A tryptophan sits in a loop of a bacterial DUF2203 domain-containing protein, with an asparagine and a phenylalanine just after it and helices nearby. This protein is our target, and that patch is the site we will look at.

Here is the target sequence: MTTATKYFSPAEARSTLPLVRRIVKDILDTSREMRLTAEEIDDEYIKYNPQIKKMAEDINGFIAELEEIGCFYKDWNFNIGLVDFPAVIDNKEVMLCWKSDEDDIKFFHDIDAGYSGRKPIPEDYLNF

And here is our starting design, a helical minibinder of 63 residues: MSIIKIIRALIKVEFEDEDEEDLEELEEDFEKLDNEQGNLSPEEFSDKFEKIMSSFEEKREKQ

A model of the two together, with the target as the first chain:
Amino acid sequence: MTTATKYFSPAEARSTLPLVRRIVKDILDTSREMRLTAEEIDDEYIKYNPQIKKMAEDINGFIAELEEIGCFYKDWNFNIGLVDFPAVIDNKEVMLCWKSDEDDIKFFHDIDAGYSGRKPIPEDYLNF
Amino acid sequence: MSIIKIIRALIKVEFEDEDEEDLEELEEDFEKLDNEQGNLSPEEFSDKFEKIMSSFEEKREKQ
Repeated sequence: MTTATKYFSPAEARSTLPLVRRIVKDILDTSREMRLTAEEIDDEYIKYNPQIKKMAEDINGFIAELEEIGCFYKDWNFNIGLVDFPAVIDNKEVMLCWKSDEDDIKFFHDIDAGYSGRKPIPEDYLNF
Repeated sequence: MSIIKIIRALIKVEFEDEDEEDLEELEEDFEKLDNEQGNLSPEEFSDKFEKIMSSFEEKREKQ
């Protein structure tokens, strides 16, 4: 059973970017700190370490903040950060797709295509 | 440093009250994914990660 999905226009997604950027920065900063801490810990003990646990809790909380907004964190390499916003273009469910080095929401992909299937948002929809 | 160690920590925190046997199955799936990581783009890795989690979450919902 799925919860109701919020659908964004590109303008709505764009208006959330200042908040989304801060959350993604928190995710990436915390993941970097976690990796540095983990380098000092034997592999078998990493998942039991209290500092690692705290940072994992923080990251999960930040991901949940994105979900409360209605969007989804997608970069599980914790490299640059990637966020999908559910949307409808031409009566078809898609994902608006934002990478954190991009200054605006300009791309989407089909639900099943993922990042590699990114296409520019049609100009008619950008002002919507 | 392997990103899978971070992923394992995130899973343990998110699902700490889950049956340990179910978590071990999930960890086996991520170990296989980690072994493939050198042959995957970051985007491919993330897509496979999502498929593993979706399958696991569907299993939980049916229980």

The structures and effects we discuss are all computed, by predicting each complex and assessing its interface, and none is measured. Each variant makes substitutions in the best binder so far, which we call the working design, and is compared with it.

## Variant 1: S54D

We begin in the binder's third helix, where S54D replaces a serine with an acid. The starting design has no reliable placement on the target, so we cannot say what S54 touches.

The substitution is predicted to be neutral. The placement remains uncertain, leaving no contacts to interpret, and we keep the starting design.

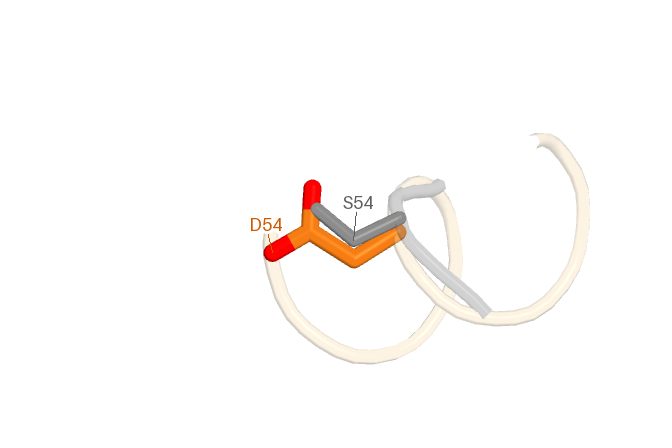
S54D, with no target residue near enough to draw; close-ups show the old side chain in gray, the new one in orange and target residues in blue. Only one of the repeated predictions is pictured each time, with dashes for its possible hydrogen bonds; some don't hold up in repeat predictions, and the text doesn't count them.

## Variant 2: I7L

In the first helix, I7L moves a branch of the side chain one carbon outward. Again, the old residue's partners are unknown.

Computed binding goes up, and this becomes the working design. The binder now has a defined position, with L7 against the target's W76 and F78. Both residues are hydrophobic, so leucine's shape, or its greater liking for helices, probably makes the difference.

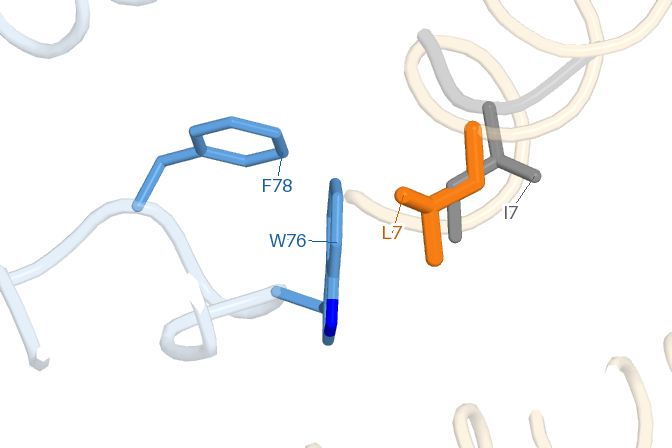
I7L beside the target's W76 and F78.

## Variant 3: I3N, V13H, E50Y

Now take I3N, V13H and E50Y together. The binder's I3 touches target N77, and its V13 rests on target A56 and E57. Its E50 lies against the target loop, with a salt bridge to K74 and a hydrogen bond to W76.

This variant is predicted to bind far worse, and we drop it. It no longer docks convincingly. Losing the glutamate's polar bonds is a plausible cause, but we cannot separate the three changes.

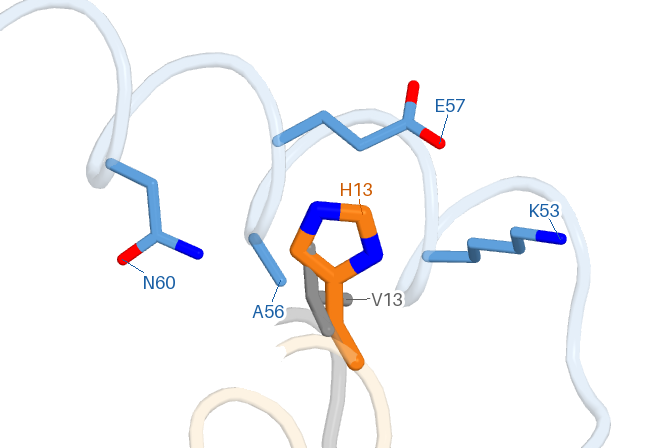
V13H with target residues K53, A56, E57 and N60.

## Variant 4: K5R

K5R exchanges one positive side chain for another in the first helix. The lysine forms a salt bridge with target D43 and touches target I46.

Computed binding holds level, so K5 stays. Arginine keeps both contacts and adds a hydrogen bond to the backbone of target A38, which apparently offers little extra.

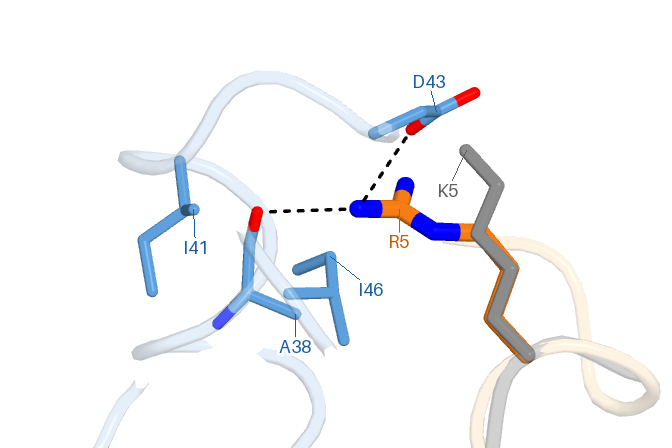
K5R among the target's A38, I41, D43 and I46.

## Variant 5: D47E

D47E lengthens an acid in the third helix. The aspartate only grazes the target loop from A113 to S116.

The change is predicted to be beneficial, and we carry it forward. Glutamate still just brushes that loop, while elsewhere the binder's L10 gains contact with target N60. A small shift in seating may be involved, but the local contacts don't explain the gain.

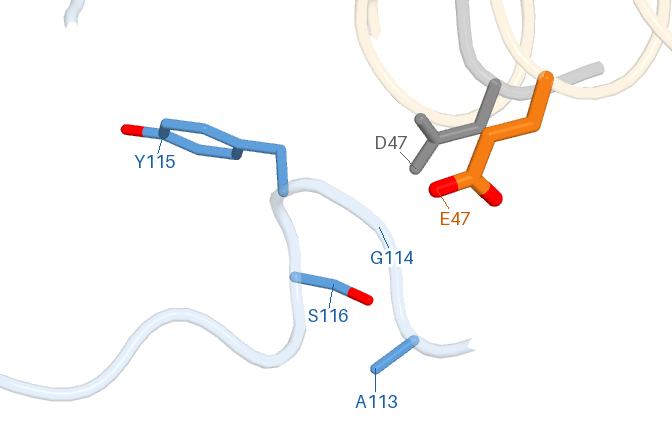
D47E next to target A113, G114, Y115 and S116.

## Variant 6: A9W, F45A, E50W

Here A9W and E50W add large rings, and F45A removes one. Binder A9 lightly touches target M34, I52 and A56. Binder F45 leans on target W76 and N77, and E50 bonds to target K74 and W76.

Computed binding goes down sharply, and the working design stands. No dependable arrangement emerges. Crowding in the first helix and a lost grip on the target loop could each contribute.

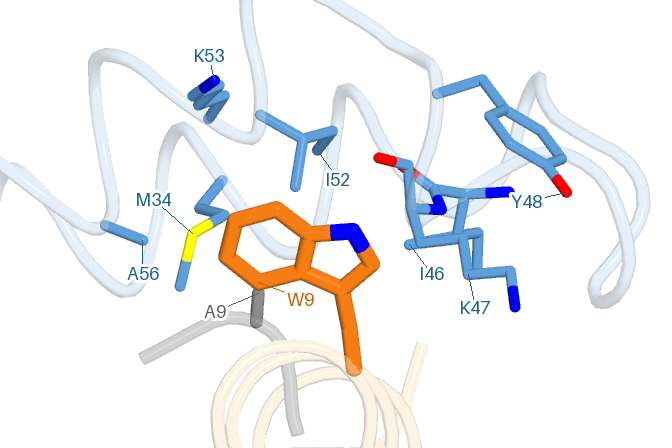
A9W and its target neighbours, including M34, I52 and A56.

## Variant 7: L10S

L10S puts a small polar residue in the first helix. The leucine nestles among target A56, I59, N60 and F78, and its backbone hydrogen-bonds to N60.

This is predicted to be strongly deleterious, so we retain leucine. With serine, the binder loses its defined position, suggesting that L10 is a hydrophobic anchor between the target's helix and loop.

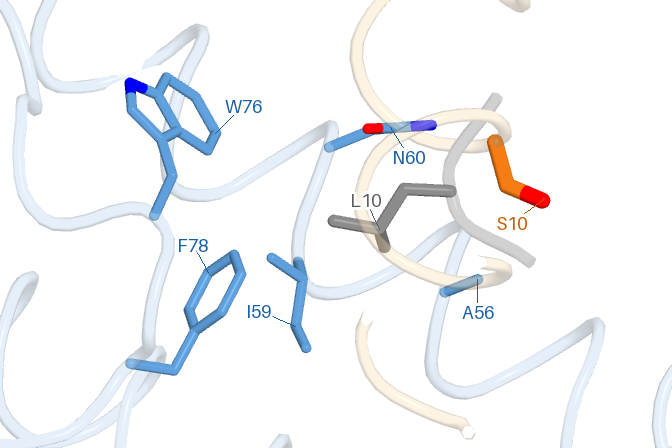
L10S surrounded by target A56, I59, N60, W76 and F78.

## Variant 8: I6F, V13T, K62A

Next come I6F, V13T and K62A. The binder's I6 contacts target M34, R35 and F78, and its V13 contacts target A56 and E57. K62, near the binder's end, has no regular partner.

The combination is predicted to be neutral and is not kept. F6 also reaches target S31 and I59, and T13 keeps valine's partners. Binder E14 gains contact with target N60, and binder E16 a salt bridge with target K53. However, the binder's I3 and L7 both leave target F78, so gains and losses may cancel.

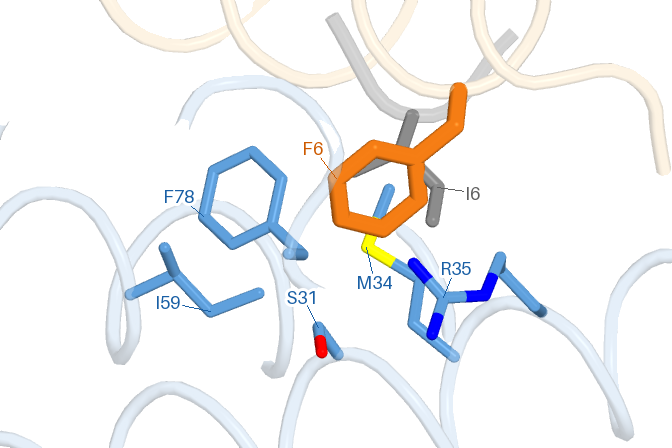
I6F with target S31, M34, R35, I59 and F78.

## Variant 9: L7R

L7R introduces a long, charged side chain where leucine meets the target's W76 and F78.

The variant is predicted to bind much worse, and we set it aside. Its placement becomes uncertain. Arginine can stack on aromatic rings, but this spot probably cannot accommodate its length or its charge.

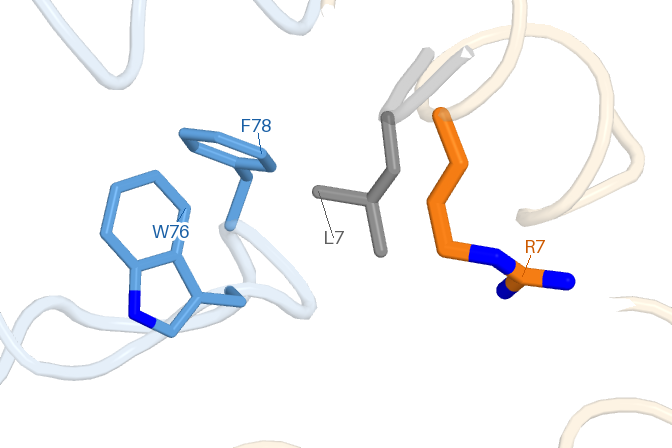
L7R near the rings of target W76 and F78.

## Variant 10: L7N

At the same position, facing the same two target rings, L7N offers an uncharged polar residue close to leucine's size.

Computed binding goes down, though less than with arginine, and L7 remains. Asparagine hydrogen-bonds to the backbone of target W76 but gives up the packing, while binder I3 trades target F78 for R35. The new bond seems a poor substitute for hydrophobic contact.

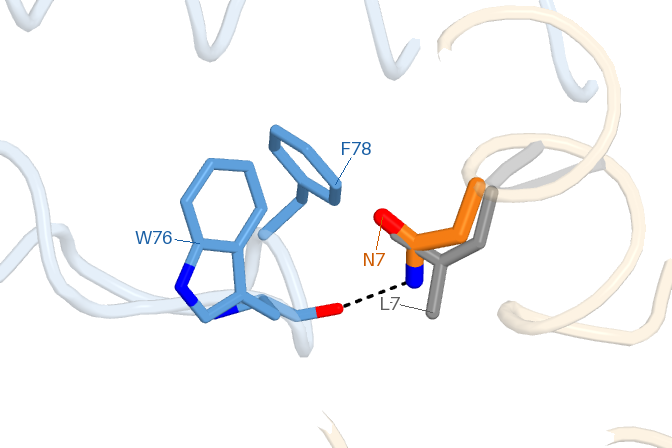
L7N alongside target W76 and F78.

## Variant 11: F30L, P42D

F30L changes a second-helix residue with no lasting target contact. P42D changes a third-helix proline whose backbone hydrogen-bonds to target N77.

The pair is predicted to bind better, and both join the working design. L30 stays off the interface. D42 keeps the backbone bond, rests against target N77 and adds a hydrogen bond to target N79, although binder I6 loses target F78. An acid may suit these two asparagines, but we cannot assign it the credit alone.

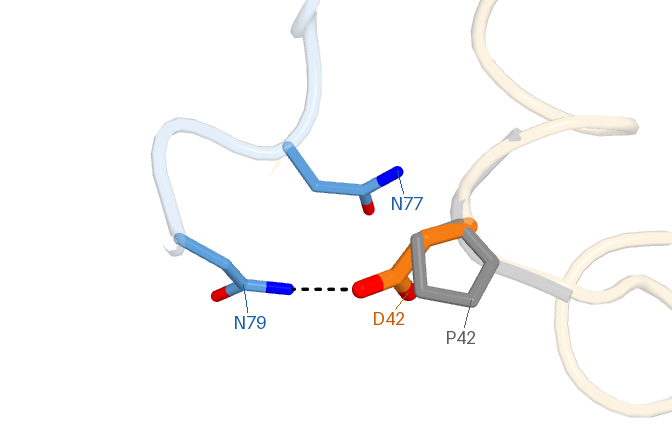
P42D with the target's N77 and N79.

## Variant 12: K5L, F45Y

K5L removes the charge that pairs with target D43. F45Y adds a hydroxyl to the ring lying against target W76 and N77.

Together they are predicted to be deleterious, and neither is kept. L5 touches target I46, and Y45 retains the old ring's partners. The missing salt bridge is a likely cost, though the hydroxyl could also matter.

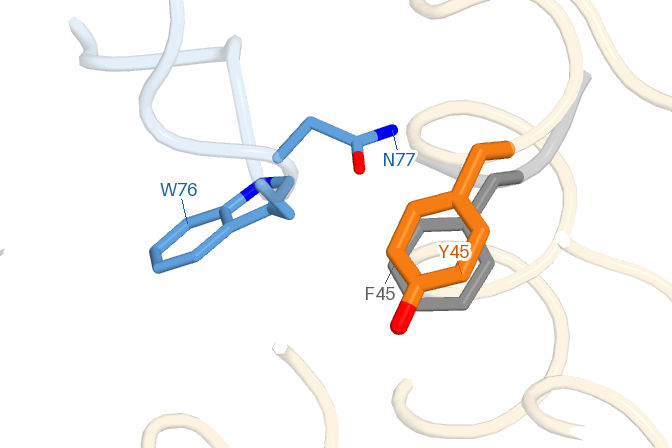
F45Y beside target W76 and N77.

## Variant 13: I3N

I3N returns, this time alone. The isoleucine currently touches target N77 and F78.

Computed binding is essentially unchanged, so I3 stays. Asparagine keeps contact with target N77 and hydrogen-bonds to it. Binder I6 regains target F78, perhaps compensating, while binder K5 packs less against target D43. This points toward V13H or E50Y as the trouble in variant 3, although the surrounding design has since changed.

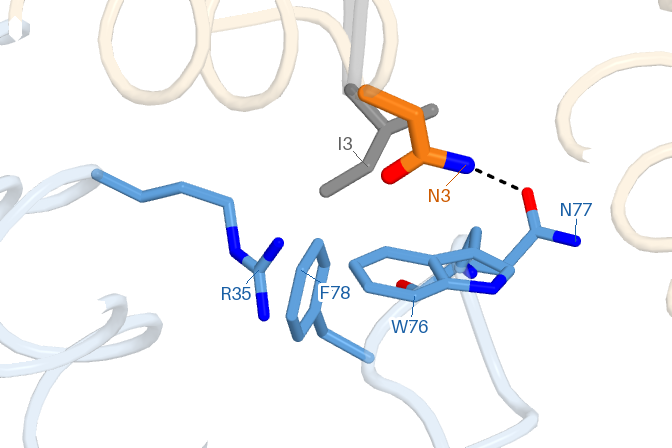
I3N with target R35, W76, N77 and F78.

## Variant 14: I6F, E16P, E58A

Now I6F comes with E16P and E58A. Binder I6 lies against target M34 and R35. E16, in a binder loop, skims target K53, and E58, in the third helix, has no consistent partner.

The variant is predicted to bind about as well, and we leave it. F6 adds target S31, I59 and F78, while P16 and A58 make no lasting contact. Binder I3 and L7 lose target F78, and L7 also loses target W76, so the larger ring may be displacing its neighbours.

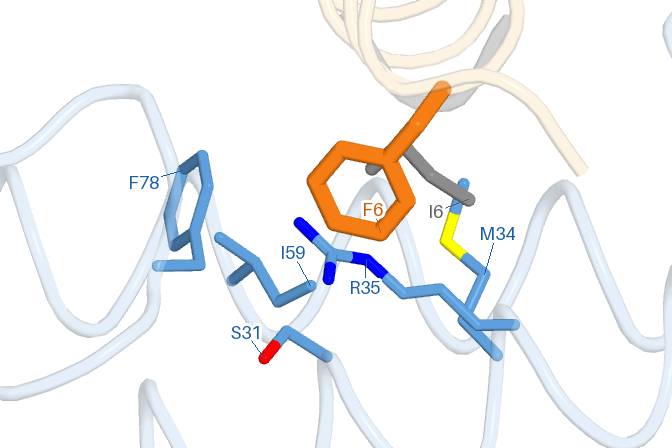
I6F amid the target's S31, M34, R35, I59 and F78.

## Variant 15: E14L

E14L makes a first-helix acid hydrophobic. The glutamate has only glancing contact with target N60.

The predicted effect is neutral, and E14 remains. Leucine does settle against N60, but covering a polar side chain probably earns little.

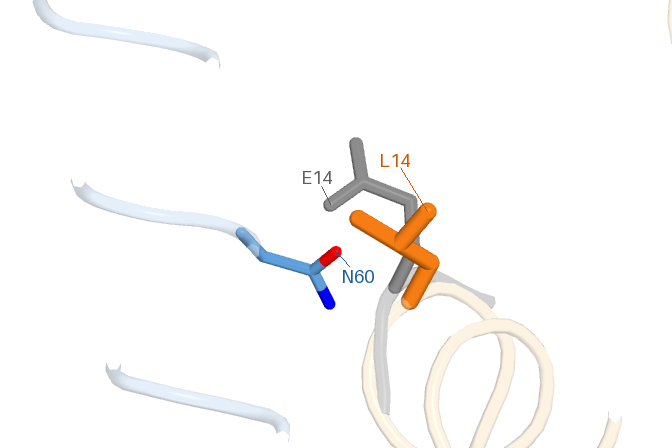
E14L next to target N60.

## Variant 16: I6F, R8M, Q37R

This time I6F accompanies R8M and Q37R. Binder I6 touches target M34 and R35, R8 has no stable target partner, and Q37, in the second helix, just reaches target N77.

Computed binding goes up, and we adopt all three. F6 again adds target S31, I59 and F78, R37 hydrogen-bonds to target N77, and M8 stays off the interface. Binder M1 gains target M34, and binder E47 bonds to the backbone of target Y115. Meanwhile, the binder's I3 and L7 lose target F78, and its K5 packs less on target D43. Since I6F appears in two neutral combinations, the gain may depend on its companions.

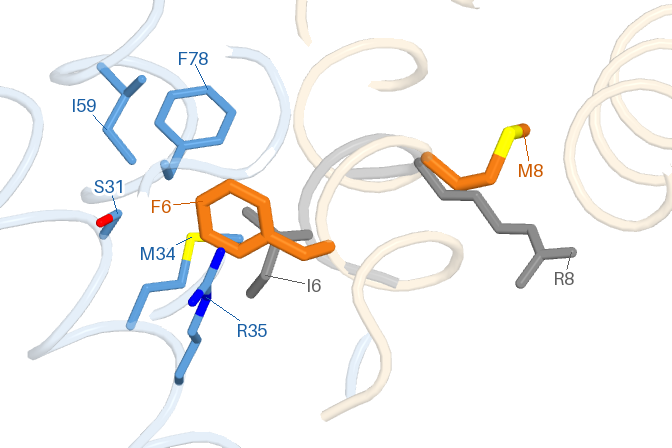
I6F and R8M, with target S31, M34, R35, I59 and F78.

## Variant 17: D22N

D22N removes a negative charge from the second helix, at a position with no persistent target contact.

It is predicted to be beneficial, and we keep it. Asparagine has no persistent contact either, so the interface offers no explanation.

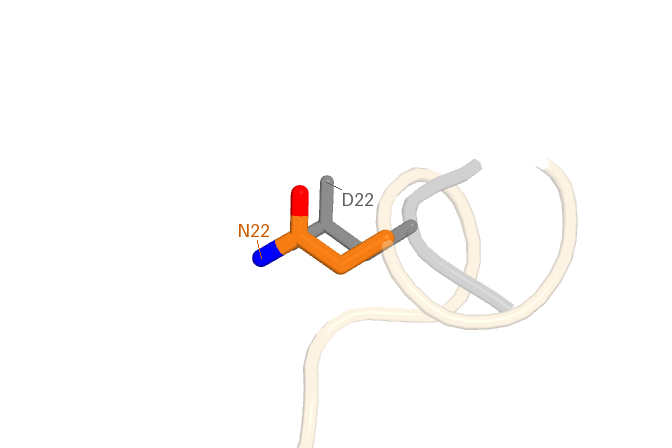
D22N, with no target residue close enough to show.

## Variant 18: M1Q, D42F, E43A

Consider M1Q, D42F and E43A. The binder's M1 rests on target M34 and A38, its D42 bonds to target N77 and N79, and its E43 touches target Y115.

Computed binding goes down steeply, and we keep none of them. Q1 moves to target R35 and E39, F42 moves to target D75, L82 and Y115, and A43 retains Y115. Binder K5 packs on target D43 again, but binder S46 loses its packing and hydrogen bond with target W76. Disrupted bonding along that loop is a likely cause, though no single substitution is isolated.

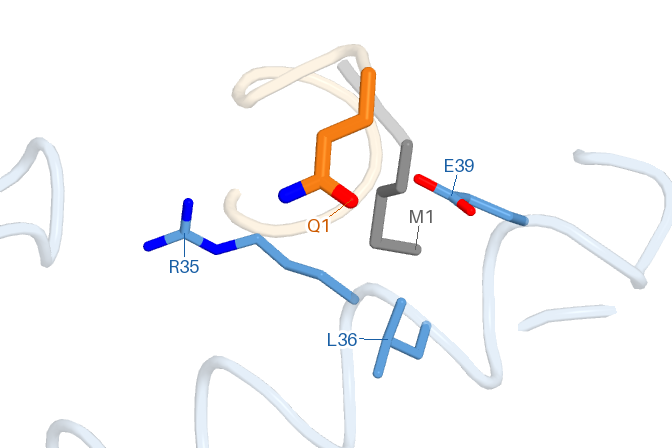
M1Q with target R35, L36 and E39, the old binder overlaid on the new pose.

## What the target wants

The best design overall is variant 17, carrying I6F, I7L, R8M, D22N, F30L, Q37R, P42D and D47E. It is predicted to bind far better than the start, with a confidently modelled interface.

Here is its sequence: MSIIKFLMALIKVEFEDEDEENLEELEEDLEKLDNERGNLSDEEFSEKFEKIMSSFEEKREKQ

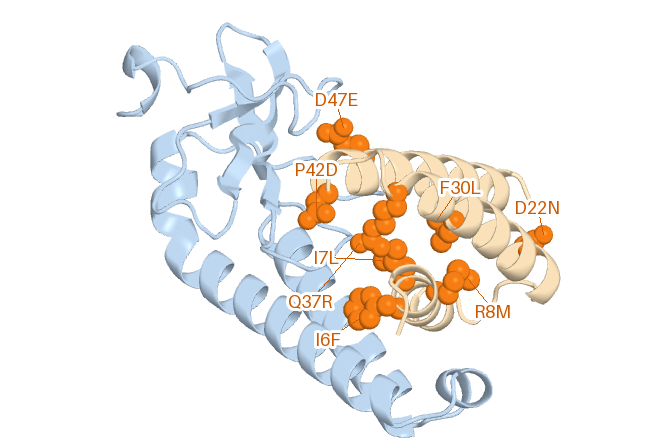
The final complex, with the target pale blue, the binder pale orange and side chains that differ from the start as orange spheres.

So what do the predictions favor? First, they favor a hydrophobic face on the binder's first helix. The clearest evidence is for leucine at position 7, against target W76, and at position 10, against target A56, I59 and F78. Phenylalanine fits at position 6, though its separate benefit is unproven, and either lysine or arginine at position 5 pairs with target D43.

Second, they favor packing and polar bonds around the tryptophan's loop. The binder's S46, F49 and E50 surround target W76, with E50 also pairing with target K74. Its R37, D42 and F45 meet target N77, and D42 reaches target N79. Nearby, its E43 and E47 contact target Y115. Most of these roles rest on modelled contacts and combined substitutions, so they are less certain.

The predictions argue against polar or charged residues at binder position 7 and a small polar one at position 10, and more tentatively against bulky rings replacing the acids at 42 and 50. Extra contacts alone often leave computed binding unchanged, so the favored course is to preserve the leucines and the bonds to the loop first.